# Designing a nanobody against a Mesorhizobium GFA family protein

How does a binder grip a surface where greasy side chains, opposite charges and exposed backbone lie side by side? That is the problem posed by this site on a GFA family protein from an unclassified Mesorhizobium. Covering nonpolar atoms is generally favorable, but polar groups that lose their water need new partners.

Target sequence: MTGAERSGGCLCGNIRYRVTSQPRVHYCHCDMCRRATGSAFAVLGWVPSASLWWLKDKPFHRRSSPIAQRGFCRDCGSPITLAYDASPSEIALHVGTFDDPSDLTPHYNYGSGQRLGWICCGIDLPHHDTEERW

Starting nanobody (VHH) sequence: QVQLQESGGGLVQAGGSLRLSCAASGSTEPIEQMGWYRQAPGKQREFVAISNSVSTLYAGSVKGRFTISRDNAKNTVYLQMNSLEPEDTAVYYCNVQDPSGIYWGQGTQVTVSA

Every structure and binding change here is computed by a model, and none is measured. Residues are numbered sequentially along each chain, without an antibody numbering scheme.

In the starting complex, binder Ile50, Asn52, Ser55 and Leu57, all in CDR2, gather around target Trp53. Binder Gln33, Tyr37, Asn52 and Gln97 form hydrogen bonds to the target backbone, and framework Phe47 rests against target Arg18 and Leu55. Target Lys58 forms a salt bridge with binder Glu32 and also meets Asp98 and Ile102 of CDR3. Each mutant is built from and compared with the working design, the best sequence so far.

## 1. p.Leu57Tyr/p.Pro99Ser

Does p.Leu57Tyr/p.Pro99Ser enhance binding to the target?

Prediction: No, it reduces binding, and the starting design stays.

Binder Leu57 lies against target Arg18 and Trp53. Tyrosine keeps those contacts, reaches target Glu5, Thr20 and Leu55, and hydrogen bonds to Glu5 and Arg18. In CDR3, residue 99 only grazes target Lys58 as either proline or serine. The richer contacts do not explain the decline, and this pair alone cannot show which mutation causes it.

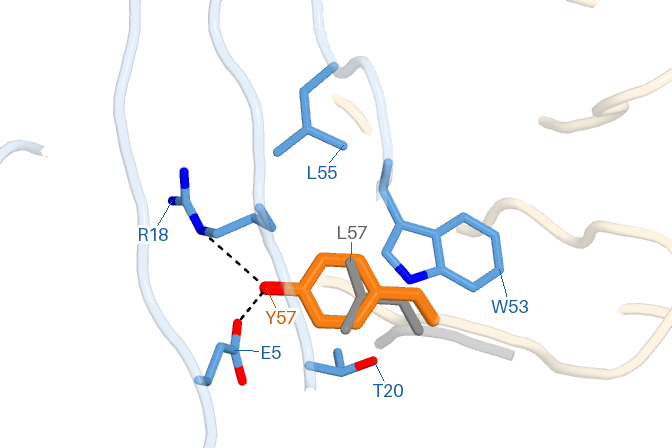
The p.Leu57Tyr mutation, with the old side chain in gray, the new one in orange, and target Glu5, Arg18, Thr20, Trp53 and Leu55 in blue. Each close-up shows one of several predicted models, with close polar atoms joined by dashes; some don't hold up in repeat predictions, and the text doesn't count them.

## 2. p.Ile102Met

Is the p.Ile102Met mutant a stronger binder than the working design?

Prediction: Yes, stronger, and Met102 is carried forward.

In CDR3, Ile102 touches target Asp57 and Lys58. Methionine lies along target Trp54, Lys56 and Asp57, while binder Tyr37 gains a hydrogen bond to the backbone of target Trp54. A flexible, unbranched nonpolar chain may follow this stretch of strand and loop better than branched isoleucine does.

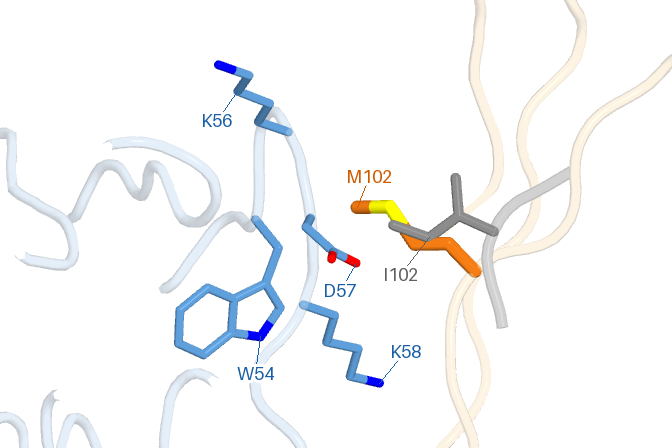
The p.Ile102Met mutation beside target Trp54, Lys56, Asp57 and Lys58.

## 3. p.Ile50Leu

Would swapping the working design for p.Ile50Leu improve our binder?

Prediction: Yes, an improvement, so Leu50 joins Met102.

Both isomers sit against target Trp53 from CDR2. Elsewhere, binder Met102 now reaches target Lys58 too. Moving the branch point one carbon outward may let the interface settle more comfortably around the tryptophan ring, although the partner of residue 50 is unchanged.

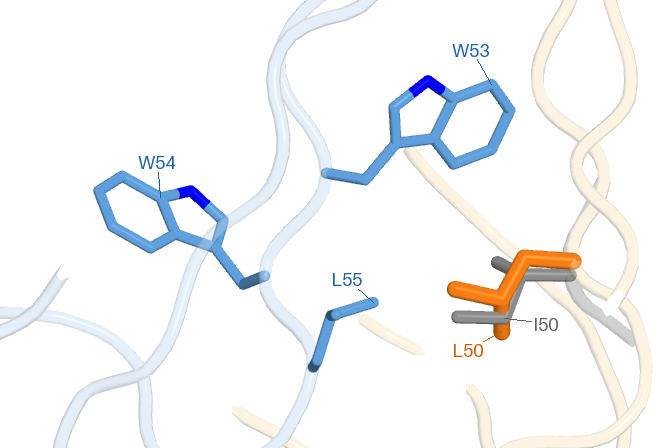
The p.Ile50Leu mutation beside target Trp53, Trp54 and Leu55.

## 4. p.Leu50Tyr/p.Ser51Gly

Is the p.Leu50Tyr/p.Ser51Gly version a better binder than the working design?

Prediction: No, it is a far poorer binder, and neither mutation is kept.

Binder Tyr50 retains the contact with target Trp53 and adds Leu55, but binder Phe47 loses target Arg18. Binder residue 51 hardly meets Trp53 before or after. The large ring may crowd the interface, or glycine may loosen CDR2, and the two effects cannot be separated here.

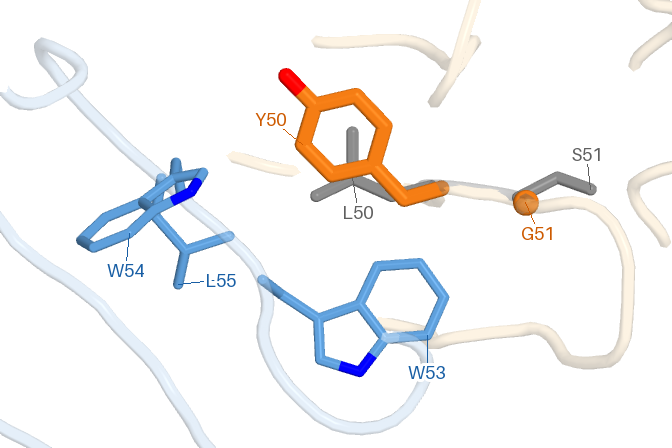
The p.Leu50Tyr/p.Ser51Gly mutations with target Trp53, Trp54 and Leu55.

## 5. p.Gln33Met/p.Gln97Trp

Does p.Gln33Met/p.Gln97Trp enhance binding?

Prediction: No, it greatly reduces binding, and the working design stands.

In the working design, Gln33 of CDR1 now leans on target Trp53, having initially bonded to the backbone of Trp54. Gln97 of CDR3 still hydrogen bonds to that backbone. The mutant cannot be placed reliably on the target, so its contacts are unknown. Tryptophan may be too bulky at position 97, but either mutation could be responsible.

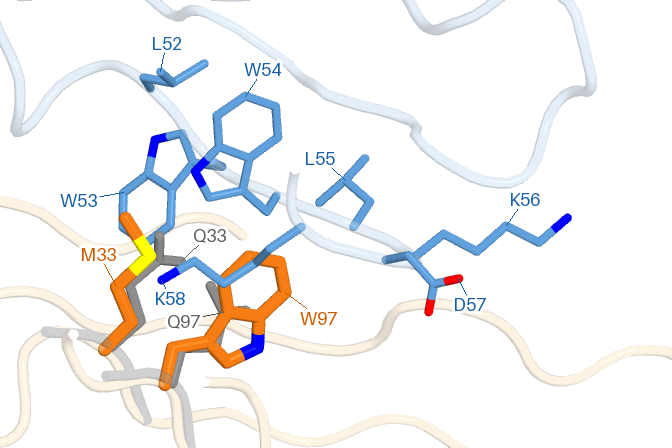
The p.Gln33Met/p.Gln97Trp mutant laid onto the earlier design's pose, with target residues Leu52 through Lys58.

## 6. p.Ser51Asp/p.Gln97Gly

Is p.Ser51Asp/p.Gln97Gly a stronger binder than the working design?

Prediction: No, much weaker, and both mutations are dropped.

Again, no trustworthy bound arrangement emerges. Glycine removes the binder side chain that reaches target Trp54, while aspartate puts a charge where binder Ser51 only brushes target Trp53. An empty space, a looser CDR3 or a poorly accommodated charge could each contribute.

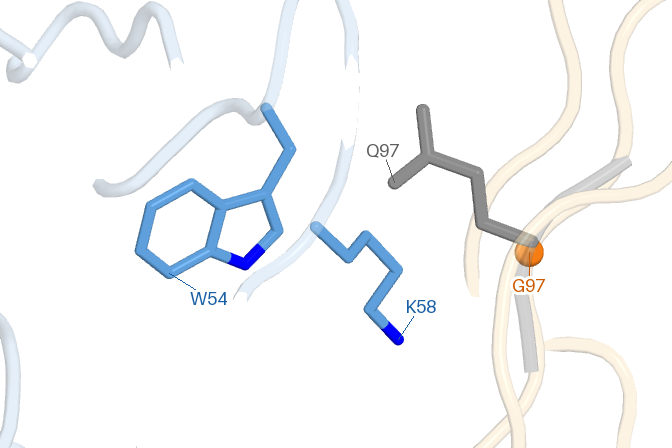
The p.Gln97Gly mutation laid onto the earlier design's pose, with target Trp54 and Lys58.

## 7. p.Leu50Ala/p.Asp98Gly

Would switching to p.Leu50Ala/p.Asp98Gly improve our binder?

Prediction: No, it is a lateral change, and the working design stays.

Binder Ala50 still touches target Trp53, although binder Phe47 loses target Arg18. Residue 98 of CDR3 bonds to target Lys58 through its own backbone, which glycine can also do. Keeping these contacts may explain why the smaller residues are tolerated, though opposing effects could also cancel.

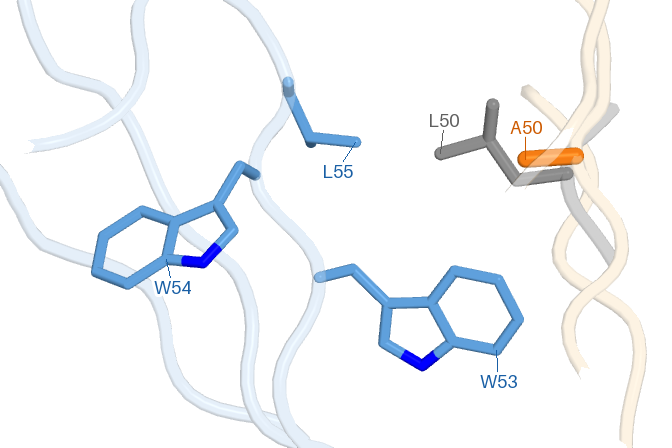
The p.Leu50Ala mutation near target Trp53, Trp54 and Leu55.

## 8. p.Leu57Phe

Does the p.Leu57Phe version make a better binder than the working design?

Prediction: No, a poorer one, so Leu57 remains.

Phenylalanine keeps leucine's contacts with target Arg18 and Trp53 and extends to Glu5 and Thr20, while binder Phe47 parts from Arg18. This single mutation echoes the tyrosine in mutant 1. An aromatic ring may be too large or rigid for this partly polar patch, even though it touches more of the target.

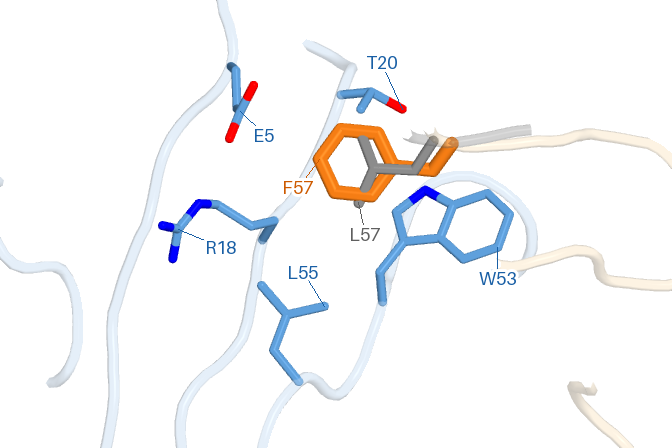
The p.Leu57Phe mutation among target Glu5, Arg18, Thr20, Trp53 and Leu55.

## 9. p.Pro99Ile/p.Met102Asn

Does p.Pro99Ile/p.Met102Asn enhance binding?

Prediction: No, it reduces binding, and the pair is set aside.

Binder Met102 spreads across target Trp54, Lys56, Asp57 and Lys58. Asparagine trades that coverage for a hydrogen bond to the Lys56 backbone. Binder residue 99 still only skims Lys58, which binder Gln97 now touches. The shorter polar side chain plausibly fails to repay the lost packing, but replacing proline may also alter CDR3.

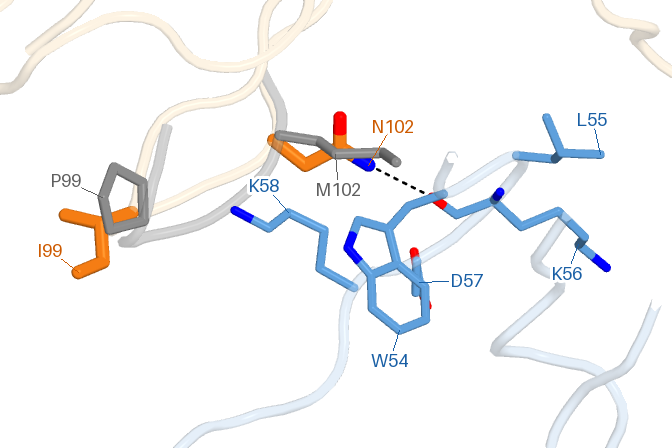
The p.Pro99Ile/p.Met102Asn mutations beside target residues Trp54 through Lys58.

## 10. p.Leu57Arg

Is p.Leu57Arg a stronger binder than the working design?

Prediction: No, far weaker, and the mutation is discarded.

The model finds no dependable placement for this mutant, leaving no new contacts to inspect. Binder Leu57 rests on target Arg18 and Trp53, so arginine would bring a long, positively charged side chain near another positive charge. Repulsion and crowding are reasonable suspects.

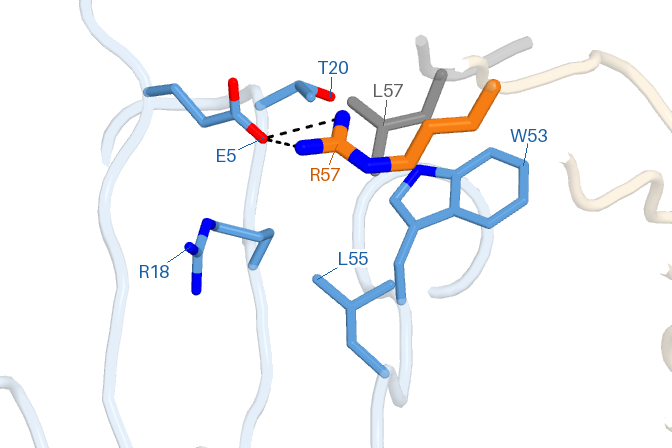
The p.Leu57Arg mutant laid onto the earlier design's pose, with target Glu5, Arg18, Thr20, Trp53 and Leu55.

## 11. p.Gln33Phe

Would replacing the working design with p.Gln33Phe improve our binder?

Prediction: No, a setback, so the mutation is not kept.

Like glutamine, binder Phe33 lies against target Trp53, and it finds no new partner. Binder Phe47 loses target Arg18, but that also happens in mutant 7 without a net penalty. A ring unable to donate hydrogen bonds may be a poor match for the nearby target backbone.

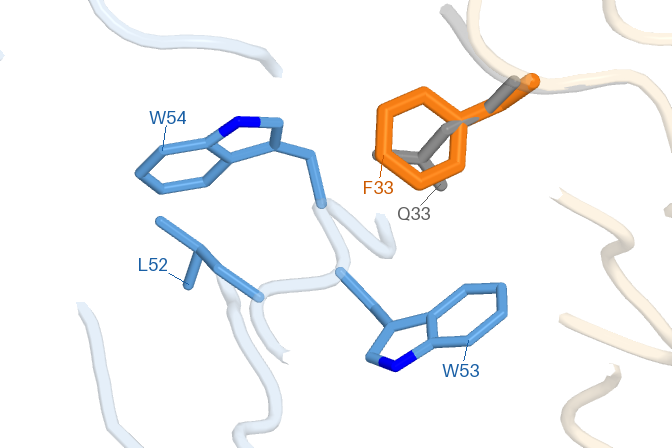
The p.Gln33Phe mutation beside target Leu52, Trp53 and Trp54.

## 12. p.Gln97Met

Is the p.Gln97Met version a better binder than the working design?

Prediction: No, they are on par, and Gln97 stays.

Methionine gives up the hydrogen bond to the backbone of target Trp54 and instead nestles against Trp54 and Lys58. The backbone of binder Pro99 gains a hydrogen bond to Lys58, while binder Met102 loses touch with that lysine. The exchanges appear to balance, suggesting that a side chain of similar size can substitute without the original hydrogen bond.

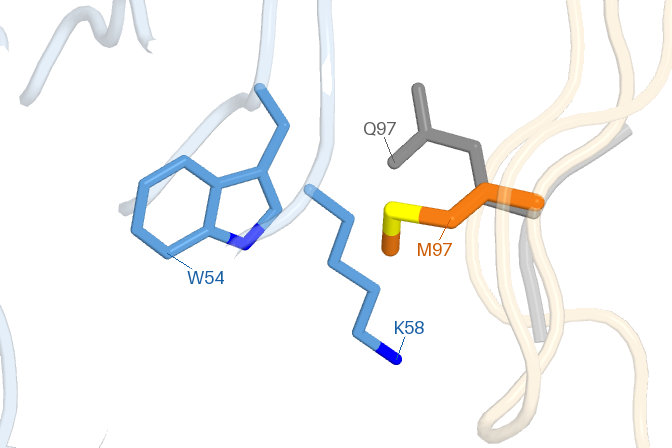
The p.Gln97Met mutation with target Trp54 and Lys58.

## 13. p.Leu57Asp

Does p.Leu57Asp enhance binding?

Prediction: No, it sharply reduces binding, and Leu57 is retained.

Aspartate keeps contact with target Arg18 and Trp53, adds Thr20 and forms a salt bridge with Arg18, but it also sits near the negative charge of target Glu5. Elsewhere, binder Lys63 pairs with Glu5, binder Val54 touches target Ala50, and binder Ser55 bonds to the Ala50 backbone. Binder Met102 loses target Trp54.

Repulsion, the cost of stripping water from aspartate and the lost packing may outweigh these gains. With oppositely charged target residues nearby, either charge at position 57 risks an unfavorable neighbor.

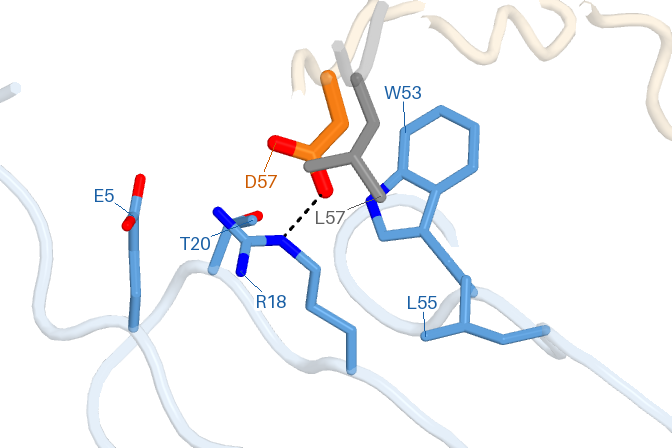
The p.Leu57Asp mutation among target Glu5, Arg18, Thr20, Trp53 and Leu55.

## 14. p.Gln33Arg/p.Thr56Ser

Is p.Gln33Arg/p.Thr56Ser a stronger binder than the working design?

Prediction: Yes, stronger, and both mutations are carried forward.

Binder Arg33 preserves the contact with target Trp53 and adds hydrogen bonds to the backbone of target Ser49 and Leu52. Arginine can lay its long stem against a ring while its tip donates to carbonyl oxygens, which phenylalanine and methionine side chains cannot do. In CDR2, residue 56 has only glancing contact with Trp53 either way, and binder Phe47 loses target Arg18. The contacts point toward Arg33, but neither mutation is tested alone.

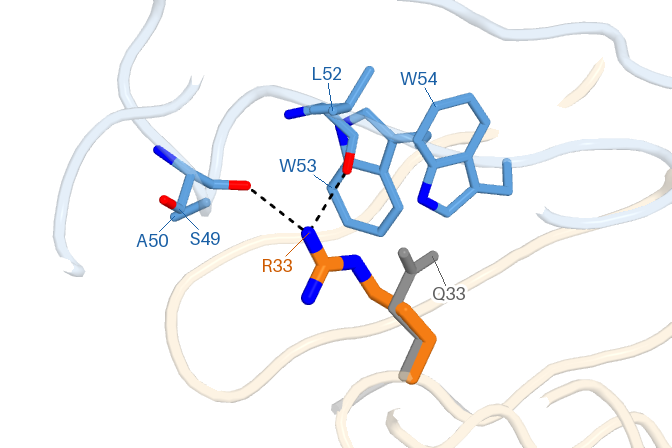
The p.Gln33Arg mutation with target Ser49, Ala50, Leu52, Trp53 and Trp54.

## 15. p.Pro99Ser

Would swapping the working design for p.Pro99Ser improve our binder?

Prediction: No, it is a sideways move, and Pro99 stays.

Proline and serine both make only marginal contact with target Lys58, so this CDR3 side chain seems to contribute little. That suggests tyrosine drives the decline in mutant 1, although the surrounding sequence differs.

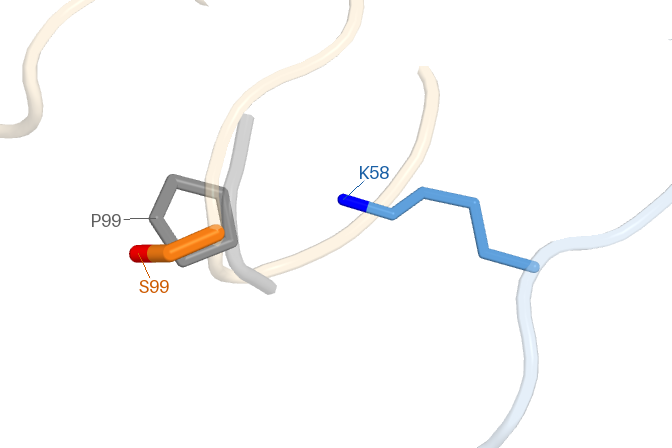
The p.Pro99Ser mutation near target Lys58.

## The resulting design

The best design overall is mutant 14: QVQLQESGGGLVQAGGSLRLSCAASGSTEPIERMGWYRQAPGKQREFVALSNSVSSLYAGSVKGRFTISRDNAKNTVYLQMNSLEPEDTAVYYCNVQDPSGMYWGQGTQVTVSA

It carries p.Gln33Arg/p.Ile50Leu/p.Thr56Ser/p.Ile102Met. It is predicted to bind far better than the starting nanobody, and its interface is modelled with confidence.

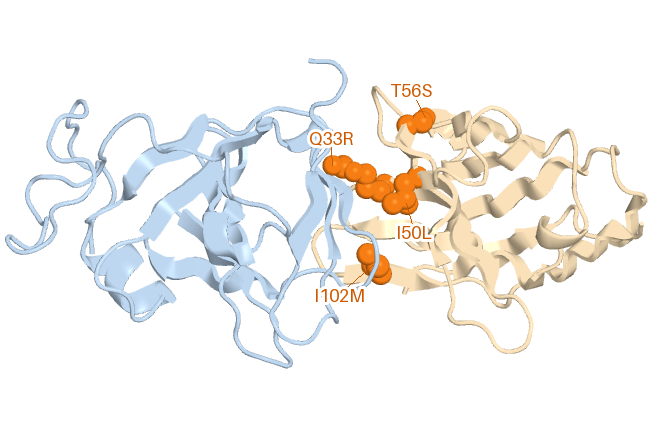
The whole final complex, with the target in pale blue, the binder in pale orange and the side chains that differ from the start as orange spheres.

## What this target wants from a binder

The predictions favor a binder that surrounds target Trp53 and hydrogen bonds to the neighboring backbone. Binder Arg33, Leu50, Asn52 and Leu57 cover that tryptophan, while Arg33, Tyr37, Asn52 and Gln97 supply the bonds. Framework Tyr37 and Phe47 cover target Leu55. Target Lys58 is held by a salt bridge from binder Glu32 and by the backbone of binder Asp98.

On the binder, the predictions favor flexible, nonpolar methionine at 102, leucine over isoleucine at 50, and compact, uncharged leucine at 57. They also favor a long hydrogen bond donor at 33, though arginine is tested only alongside Ser56. Position 97 accepts medium-sized glutamine or methionine, and position 99 accepts proline or serine.

They argue against aromatic rings or either charge at binder position 57, and against phenylalanine at 33. Paired mutations cast less certain doubt on tyrosine at 50, glycine or aspartate at 51, tryptophan or glycine at 97, and asparagine at 102. Extra contacts alone are a poor guide, especially near target Glu5 and Arg18, where predicted binding appears to depend more on side chain size and charge.